# Fitting an antibody to a STAS domain

How does an antibody grip a surface that mixes hydrophobic side chains, exposed backbone and arginines? The first want nonpolar cover, the second needs hydrogen-bond partners, and the third are costly to bury without a countercharge. A STAS domain-containing protein from Rhodospirillales poses this problem on a face built of helices and loops.

Target sequence: MDYAFTTIEGCDGILLSGRCTYEDGTRFHDMLRDWDFAASPKVPIDLRFVTFIDSAAIGMMFILANRCREAGGHIIASGAAPHILRALRRAALDRYMEFR

Starting antibody Fv: VH: QVQLLESGGKLVKPGGSLRLSCAASGFTFSDYIMIWIRQAPGKGLEWISYIWKFPNVPIYADSLMGRFTISRDNAKNSLYLQMNSLRTEDTAVYYCARDRFTFIPGIGYFFLIDHWGQGTLVTVSS VL: DIVMTQSPLSLPVTPGEPASISCRSSQSFDLSKGNYDLEWYLQKPGQSPQLLIYLISNRFSGVPDRFSGSGSGTDFTLKISRVEAEDAGVYYCMQGLEFPRTFGGGTKVEIK

This is the structural model for those sequences.
Amino acid sequence: MDYAFTTIEGCDGILLSGRCTYEDGTRFHDMLRDWDFAASPKVPIDLRFVTFIDSAAIGMMFILANRCREAGGHIIASGAAPHILRALRRAALDRYMEFR
Amino acid sequence: QVQLLESGGKLVKPGGSLRLSCAASGFTFSDYIMIWIRQAPGKGLEWISYIWKFPNVPIYADSLMGRFTISRDNAKNSLYLQMNSLRTEDTAVYYCARDRFTFIPGIGYFFLIDHWGQGTLVTVSS
Amino acid sequence: DIVMTQSPLSLPVTPGEPASISCRSSQSFDLSKGNYDLEWYLQKPGQSPQLLIYLISNRFSGVPDRFSGSGSGTDFTLKISRVEAEDAGVYYCMQGLEFPRTFGGGTKVEIK
């Protein structure tokens, strides 16, 4: 998994790319440490380039959503491939973030 | 091999509390989503809650929100259900189950409940 | 929540005869979009449920080939081509199409 902090539709956001798996725990931790949750009430996340997920990746997405909500923010995730979006919704991740 | 052994079911009075346990063995417990499902006497199966493998994010049926708490201890290979403010309609056999998230090329991602415990009976009666 | 409705509620069968169990979903499964998450479980008397069929038509490991699943849209069927005494119990369908996953009310198969 690779991540970049970038501008998405006028907001500071996060671009995720590649395979998001249990092997990415350290990289995900680094992303959470480096993101300023208090600075943005909206957090756009671009999932267009995510090619694969496992259950650990979904768990990492739950952590991200919970930390954003604790800071009073809201996540908007967009661009997931149809089969990935279905998996995220079946896991009930849409209770914790908005999917477009 | 794979074993899920529920315990803690007993007779309790309405308004009481009870903690159920599920001991797991024969697999890497921390790699699986864990589920509680119940079956009232003579009735069908009802999903109650599940807890994500990591982080331990709990998810509950709306009707049980606020009364039940799911938790896990991966070091002890154990799943728990704390039940508070018990009602007679909570009388059921409570099963723990193992959930597998997987990807099959050509089909996609799906969840599969591939193993169930033996169940533990909770009776809520005055 | 998606409601799963099974019929019949009770199904007495003679050993050696076929059996057919219906499950209807309150929401349509669109197979062209990869929505296959329909499972069948058997609960034998005094036992916990066991998985029979996943993804509409796939037999789980160790399930005899007399069991078959089919269906699309809102209507799904479990068939037993030649019922044996060991097939007695309650059959449940379950949808995994959306959260929360929900079960049908059950069909009790009784051997006459």

The prefixes H: and L: mark the antibody's heavy and light chains, each numbered sequentially, and unprefixed residues belong to the target. Every structure and binding effect here is computed, not measured. Each trial edits the best design so far, called the reference, which stays in place unless a variant beats it.

## Trial 1: H:Y109N/L:F99Y

H:Y109N/L:F99Y appears detrimental to predicted binding. In the reference, H:Tyr109 of CDR-H3 lies against Phe52, Ile53, His83 and Ala87 and hydrogen-bonds to the Ile53 backbone, while L:Phe99 of CDR-L3 touches Ala92 and Arg95. Asparagine cannot supply a ring's broad surface, but the variant has no reliable pose to confirm that explanation.

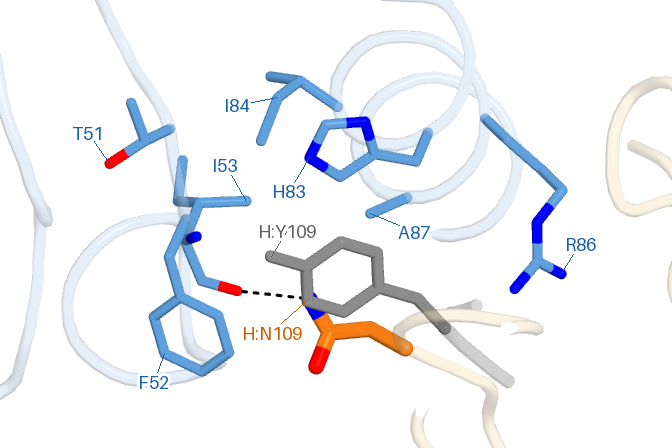
H:Y109N near Phe52, Ile53 and His83, with the old side chain gray, the new one orange and target residues blue. In every panel, a dashed line is a polar contact in that particular model; the description keeps to bonds found in a majority of the models.

## Trial 2: H:I59W/H:Y109N/L:F99Y

Modelled binding under H:I59W/H:Y109N/L:F99Y is severely impaired. The only addition to the previous variant is tryptophan in CDR-H2, where H:Ile59 rests on Phe62 and Ala92. The deeper loss suggests crowding, although the pose is again uncertain.

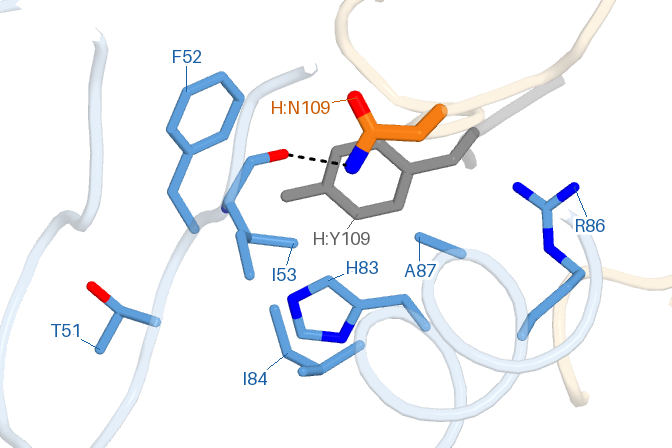
H:Y109N beside Phe52, Ile53 and Ala87.

## Trial 3: H:F54Q/L:Y36N

It would seem that H:F54Q/L:Y36N leaves predicted affinity about where it was. H:Phe54 only grazes the stretch from Ala56 to Ile63, and glutamine merely brushes Gly59. Neither residue at L:36 in CDR-L1 makes a lasting contact, so there is probably little to lose.

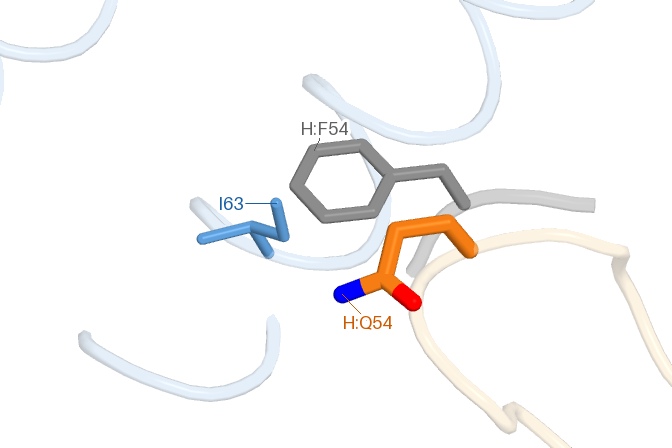
H:F54Q near Ile63.

## Trial 4: L:F99Y/L:R101L

In the L:F99Y/L:R101L variant, computed recognition of the target is better, making it the new reference. L:Tyr99 keeps the contact with Ala92, gives up Arg95 and hydrogen-bonds to the Arg90 backbone. Neither residue at L:101 steadily touches the target, but removing a positive charge may suit this arginine-rich site. The gain comes despite H:Asp62 losing its salt bridge to Arg95, and cannot be assigned to either edit alone.

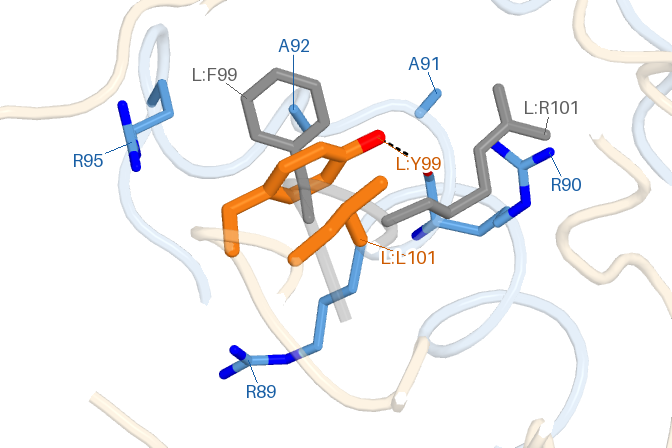
L:F99Y/L:R101L near Arg90, Ala92 and Arg95.

## Trial 5: H:I59T/H:F110Q/L:Y99H

H:I59T/H:F110Q/L:Y99H appears beneficial to predicted binding and is carried forward. The smaller H:Thr59 holds Ala92 and Arg95 but releases Tyr96. H:Gln110 loses the phenylalanine's backbone hydrogen bond to Arg90 and only skims Arg86. L:His99 rests on Arg90 and Ala92, here without tyrosine's hydrogen bond.

Nearby, H:Tyr50 gains packing on Ala91 and a hydrogen bond to the Ala92 backbone. The benefit may therefore come from a neighbor settling into place.

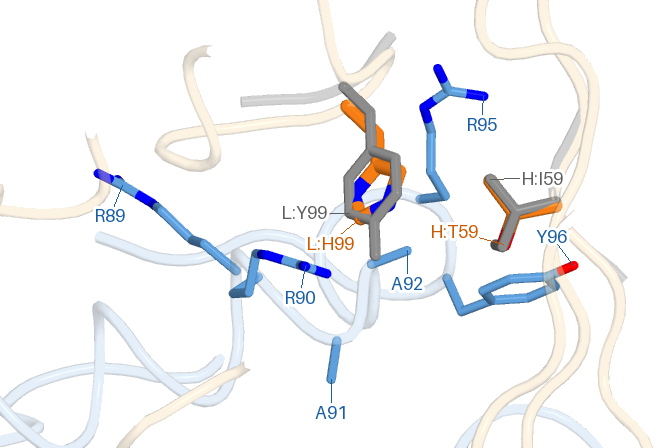
L:Y99H and H:I59T near Arg90, Ala92, Arg95 and Tyr96.

## Trial 6: H:K53G/H:Y109L

Predicted binding under H:K53G/H:Y109L is greatly impaired, and no trustworthy pose emerges. Glycine removes the CDR-H2 side chain that touches and hydrogen-bonds to Ser55. Leucine lacks the hydroxyl that H:Tyr109 offers the Ile53 backbone. Either loss could be responsible.

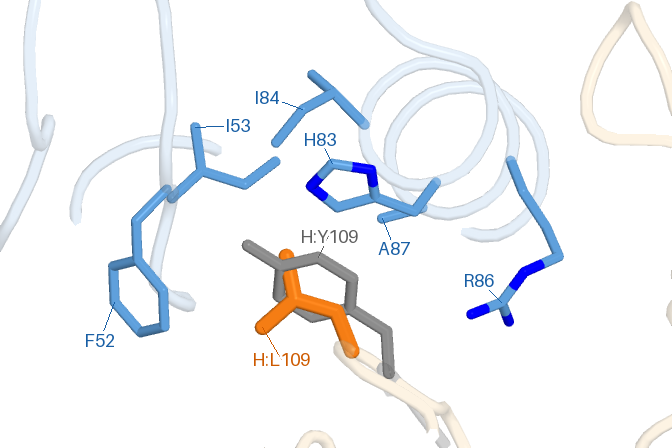
H:Y109L near Phe52, Ile53, His83 and Ile84.

## Trial 7: H:K53L/L:Y36N

It would seem that H:K53L/L:Y36N leaves modelled affinity higher, and this variant becomes the reference. H:Leu53 still packs against Ser55, without lysine's hydrogen bond or charge. L:Asn36 hydrogen-bonds to Arg86, which tyrosine scarcely reached. The same asparagine made no steady contact in trial 3, so its contribution probably depends on the surrounding edits.

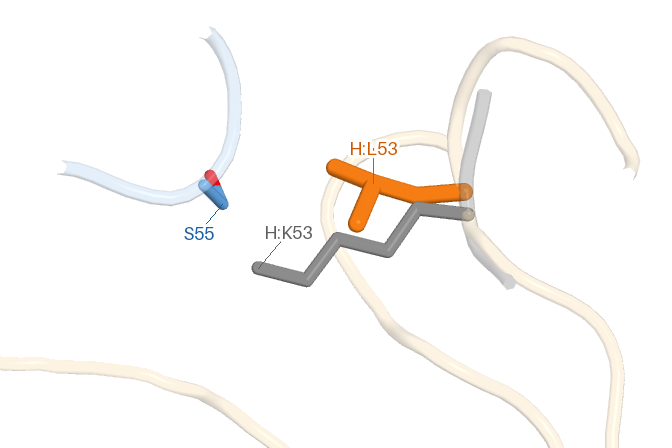
H:K53L next to Ser55.

## Trial 8: H:Y50R/H:F111M

In the H:Y50R/H:F111M variant, predicted recognition is poorer. H:Tyr50 of CDR-H2 both covers Ala91 and Ala92 and hydrogen-bonds to their backbone, whereas arginine retains only the bond to Ala91. In CDR-H3, H:Met111 keeps Ala87 and Arg90 and adds a backbone bond to the latter, but loses Ala91. Uncovering these alanines plausibly costs nonpolar contact.

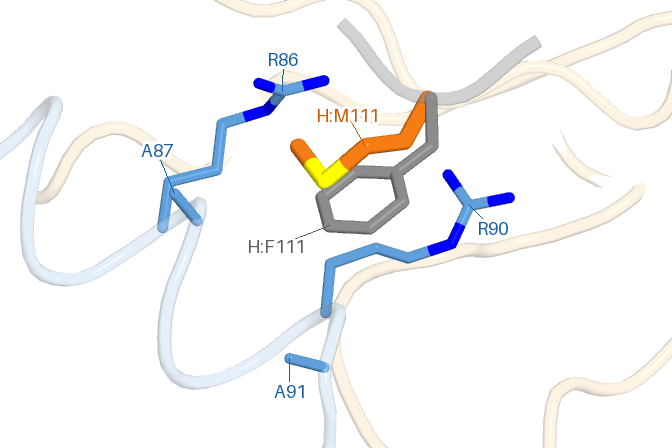
H:F111M near Ala87, Arg90 and Ala91.

## Trial 9: H:Y50F/L:N36D/L:P100G

H:Y50F/L:N36D/L:P100G appears highly detrimental to computed binding. H:Phe50 still covers Ala91 and Ala92 but has no hydroxyl for their backbone. L:Asp36 forms a salt bridge with Arg86, which does not rescue the variant. Position L:100 hardly meets the target, yet glycine may loosen CDR-L3, and L:His99 loses a hydrogen bond to the Arg90 backbone that it makes in the current reference.

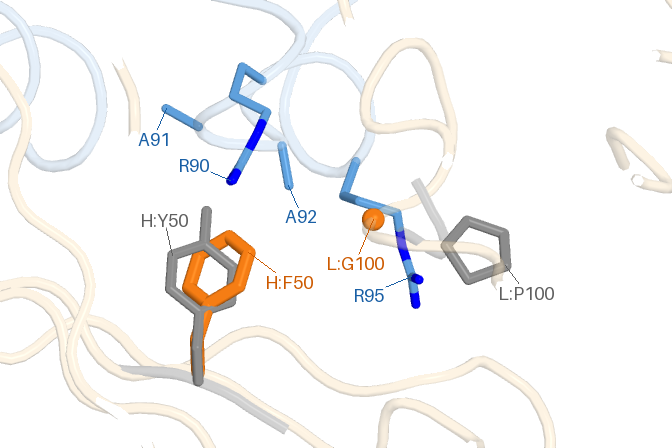
H:Y50F and L:P100G near Arg90, Ala91, Ala92 and Arg95.

## Trial 10: L:G96D/L:H99N

Binding under L:G96D/L:H99N is predicted to be badly impaired. In CDR-L3, L:Asp96 gains a salt bridge to Arg90, while L:Asn99 keeps the hydrogen bond to its backbone but leaves Ala92. H:Tyr50 also stops packing on Ala92, and L:Gly34 and L:Asn36 lose their bonds to Arg86. The new charge pair seems not to repay the disruption.

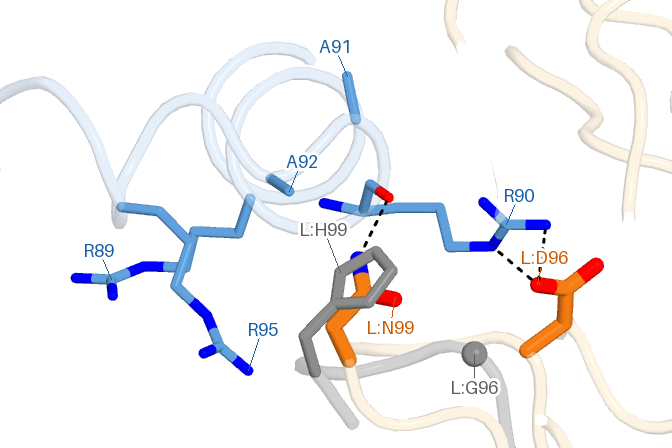
L:H99N and L:G96D near Arg90 and Ala92.

## Trial 11: H:Y109L/H:F111Y

It would seem that H:Y109L/H:F111Y leaves predicted affinity much lower. H:Leu109 retains Phe52 and a backbone bond to Arg86, but loses Ile53, His83 and Ile84. H:Tyr111 preserves phenylalanine's packing and adds a hydrogen bond to the Ala87 backbone. Leucine's shorter reach is thus the likelier cause.

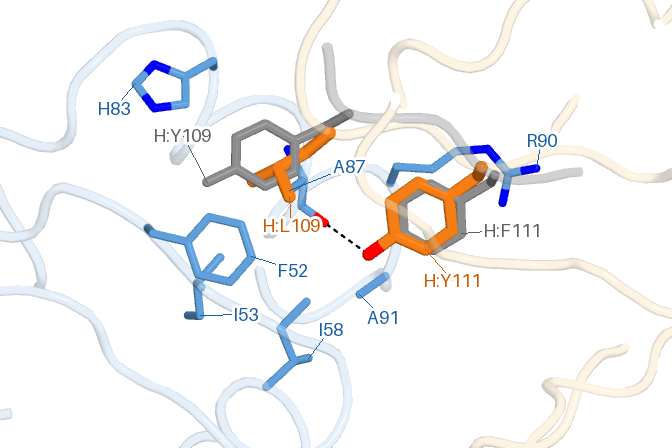
H:Y109L/H:F111Y near Phe52, Ile53, Ala87 and Arg90.

## Trial 12: H:Y109S/L:H99F

In the H:Y109S/L:H99F variant, modelled recognition is far poorer, and the pose is unresolved. Serine has a hydroxyl but is presumably too short to place it where tyrosine does. Phenylalanine cannot repeat the side-chain hydrogen bond from L:His99 to the Arg90 backbone.

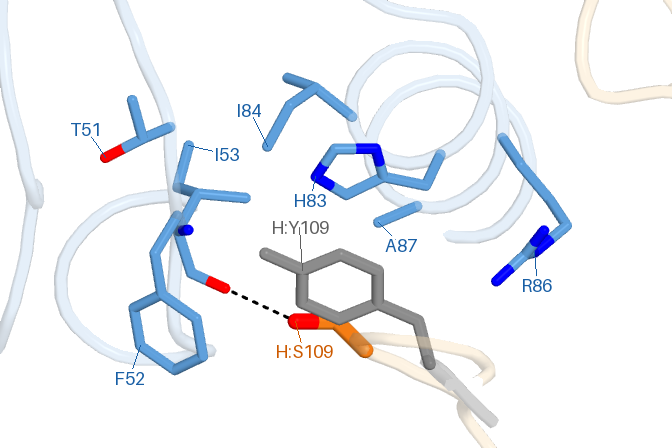
H:Y109S near Phe52, Ile53 and His83.

## Trial 13: H:L53F/H:F101L/L:L31Y

H:L53F/H:F101L/L:L31Y appears very damaging to predicted binding. H:Phe101 of CDR-H3 spans Ile53, Asp54, Ser55, Ile58 and Ala87, but leucine reaches only Asp54. H:Phe53 stays on Ser55, and position L:31 remains peripheral. Lost aromatic coverage is a reasonable explanation, though H:Tyr50 also lets go of Ala92.

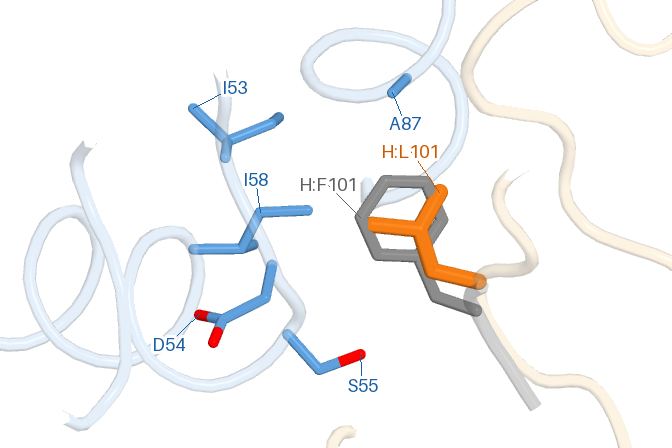
H:F101L near Ile53, Asp54, Ser55 and Ile58.

## Trial 14: H:T59A/L:D37I/L:G96I

Computed binding under H:T59A/L:D37I/L:G96I is heavily impaired. L:Asp37 of CDR-L1 forms salt bridges with Arg86 and Arg90, which isoleucine cannot do. The antibody adopts a different pose, with L:Ile37 on Tyr22 and Asp54, L:Ile96 brushing Ser55 and Ala56, and H:Ala59 just reaching Ala92. The acid may help set the docking orientation.

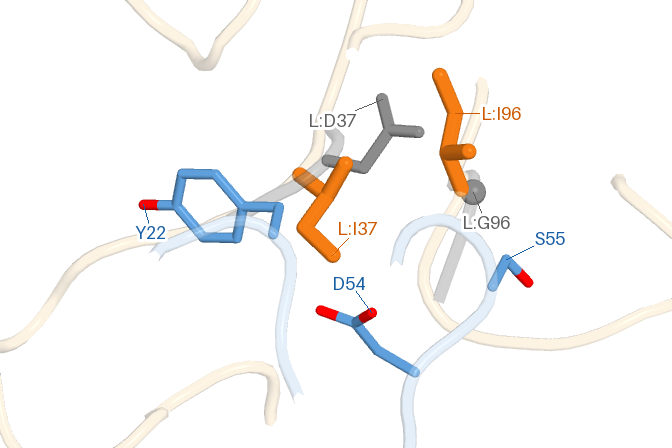
L:D37I/L:G96I near Tyr22, Asp54 and Ser55, with the old binder laid onto the new pose.

## Trial 15: L:K33W/L:E39Q

It would seem that L:K33W/L:E39Q leaves expected affinity far lower. In CDR-L1, L:Lys33 only grazes Pro82 and His83, and L:Glu39 only grazes Arg90, so direct contacts explain little. Neither replacement holds the target. The pose shifts, and H:Tyr109 and L:Gly34 lose their backbone bonds to Arg86, suggesting an indirect effect.

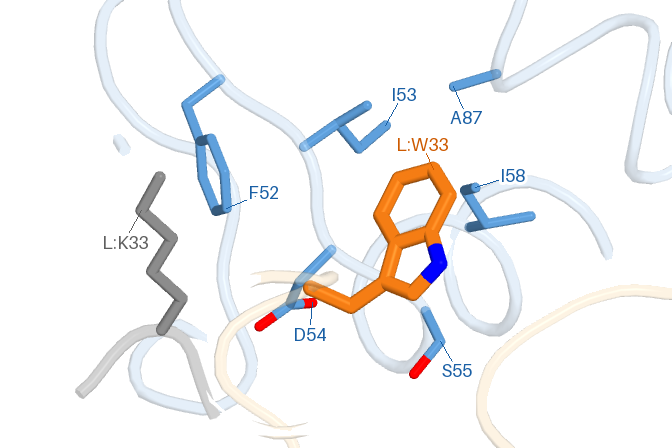
L:K33W with Phe52, Ile53 and Ala87, the old binder laid onto the new pose.

## Trial 16: H:W52D/H:V57G

In the H:W52D/H:V57G variant, predicted recognition is much poorer. H:Trp52 of CDR-H2 covers Ser55, Ile58, Phe62 and Ala91, whereas aspartate touches only Phe62. Glycine gives up the hold of H:Val57 on Phe62 and Tyr96. A small acid and a missing side chain probably leave this hydrophobic patch poorly covered.

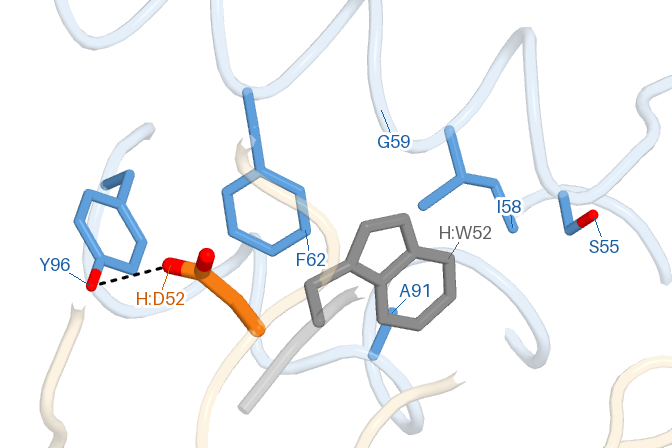
H:W52D near Ser55, Ile58, Phe62 and Ala91.

## Trial 17: H:L53F/H:Y109W

H:L53F/H:Y109W appears strongly detrimental to modelled binding. H:Phe53 again packs on Ser55. H:Trp109, like leucine, keeps Phe52 and the backbone bond to Arg86 but loses Ile53, His83 and Ile84. Size alone seems no substitute for tyrosine's shape and hydroxyl.

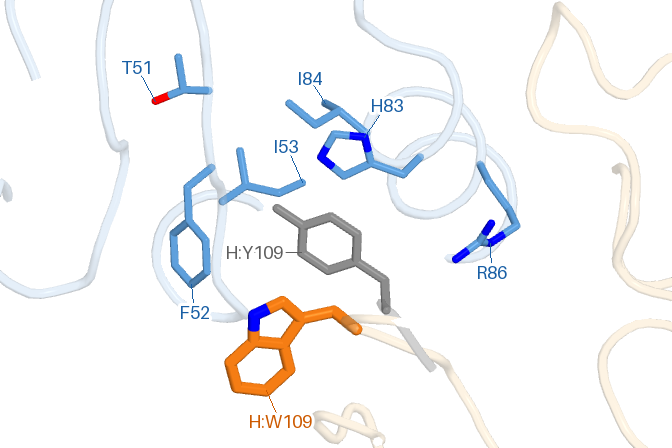
H:Y109W near Phe52, Ile53, His83 and Ile84.

## Trial 18: H:W52R/L:D37W

Predicted binding under H:W52R/L:D37W is sharply impaired, with no dependable pose. The edits place a charge at the position facing Ile58 and Phe62 and remove the acid facing Arg86 and Arg90. Both are plausible chemical mismatches.

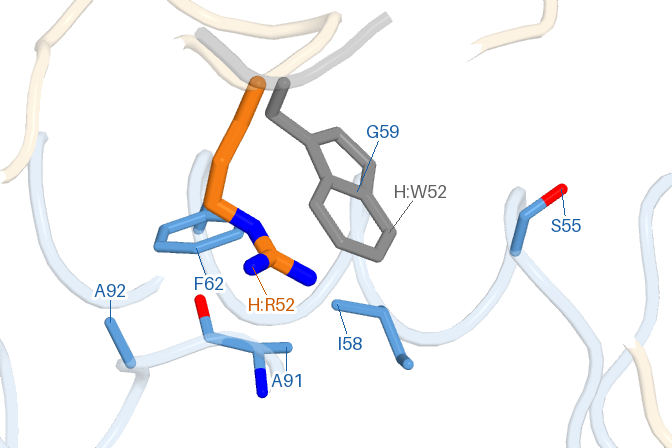
H:W52R near Ile58, Phe62 and Ala91, with the variant laid onto the earlier design's pose.

## The resulting design

The best design comes from trial 7 and carries H:K53L/H:I59T/H:F110Q/L:Y36N/L:F99H/L:R101L. It is predicted to bind far better than the start, with a confidently modelled interface.

Final Fv: VH: QVQLLESGGKLVKPGGSLRLSCAASGFTFSDYIMIWIRQAPGKGLEWISYIWLFPNVPTYADSLMGRFTISRDNAKNSLYLQMNSLRTEDTAVYYCARDRFTFIPGIGYQFLIDHWGQGTLVTVSS VL: DIVMTQSPLSLPVTPGEPASISCRSSQSFDLSKGNNDLEWYLQKPGQSPQLLIYLISNRFSGVPDRFSGSGSGTDFTLKISRVEAEDAGVYYCMQGLEHPLTFGGGTKVEIK

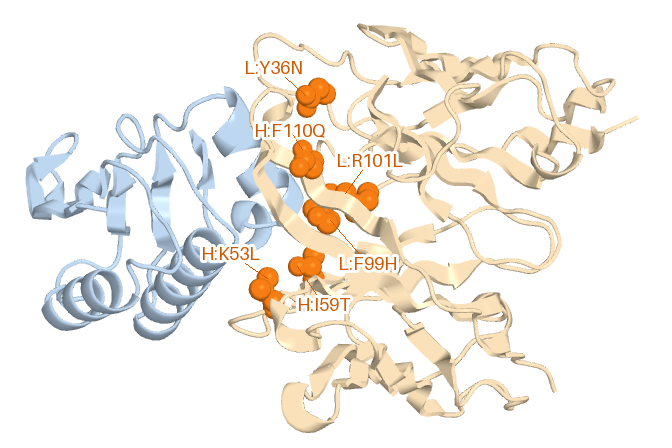
The final complex, with the target pale blue, the binder pale orange and side chains that differ from the start as orange spheres.

## What this target wants

The predictions favor aromatic cover for the hydrophobic surface: H:Trp52 over Ile58 and Phe62, H:Phe101 over Ile53 and Ile58, and H:Phe111 over Ala87 and Ala91. Where exposed backbone adjoins that surface, they favor tyrosine, with H:Tyr109 at Ile53 and H:Tyr50 at Ala91 and Ala92. Every variant replacing either tyrosine fares worse, though always alongside other edits.

For the arginines, the models favor well-placed acids: L:Asp37 for Arg86 and Arg90, H:Asp99 for Arg90, and H:Asp62, paired again in the final design, for Arg95. Around them, neutral side chains suit the site, including L:Asn36 at Arg86, L:His99 and L:Leu101 at Arg90, and a compact H:Thr59 at Ala92.

The predictions argue against shrinking the central aromatics, putting charge on the hydrophobic patch, removing L:Asp37, or adding salt bridges at the expense of existing packing and backbone hydrogen bonds.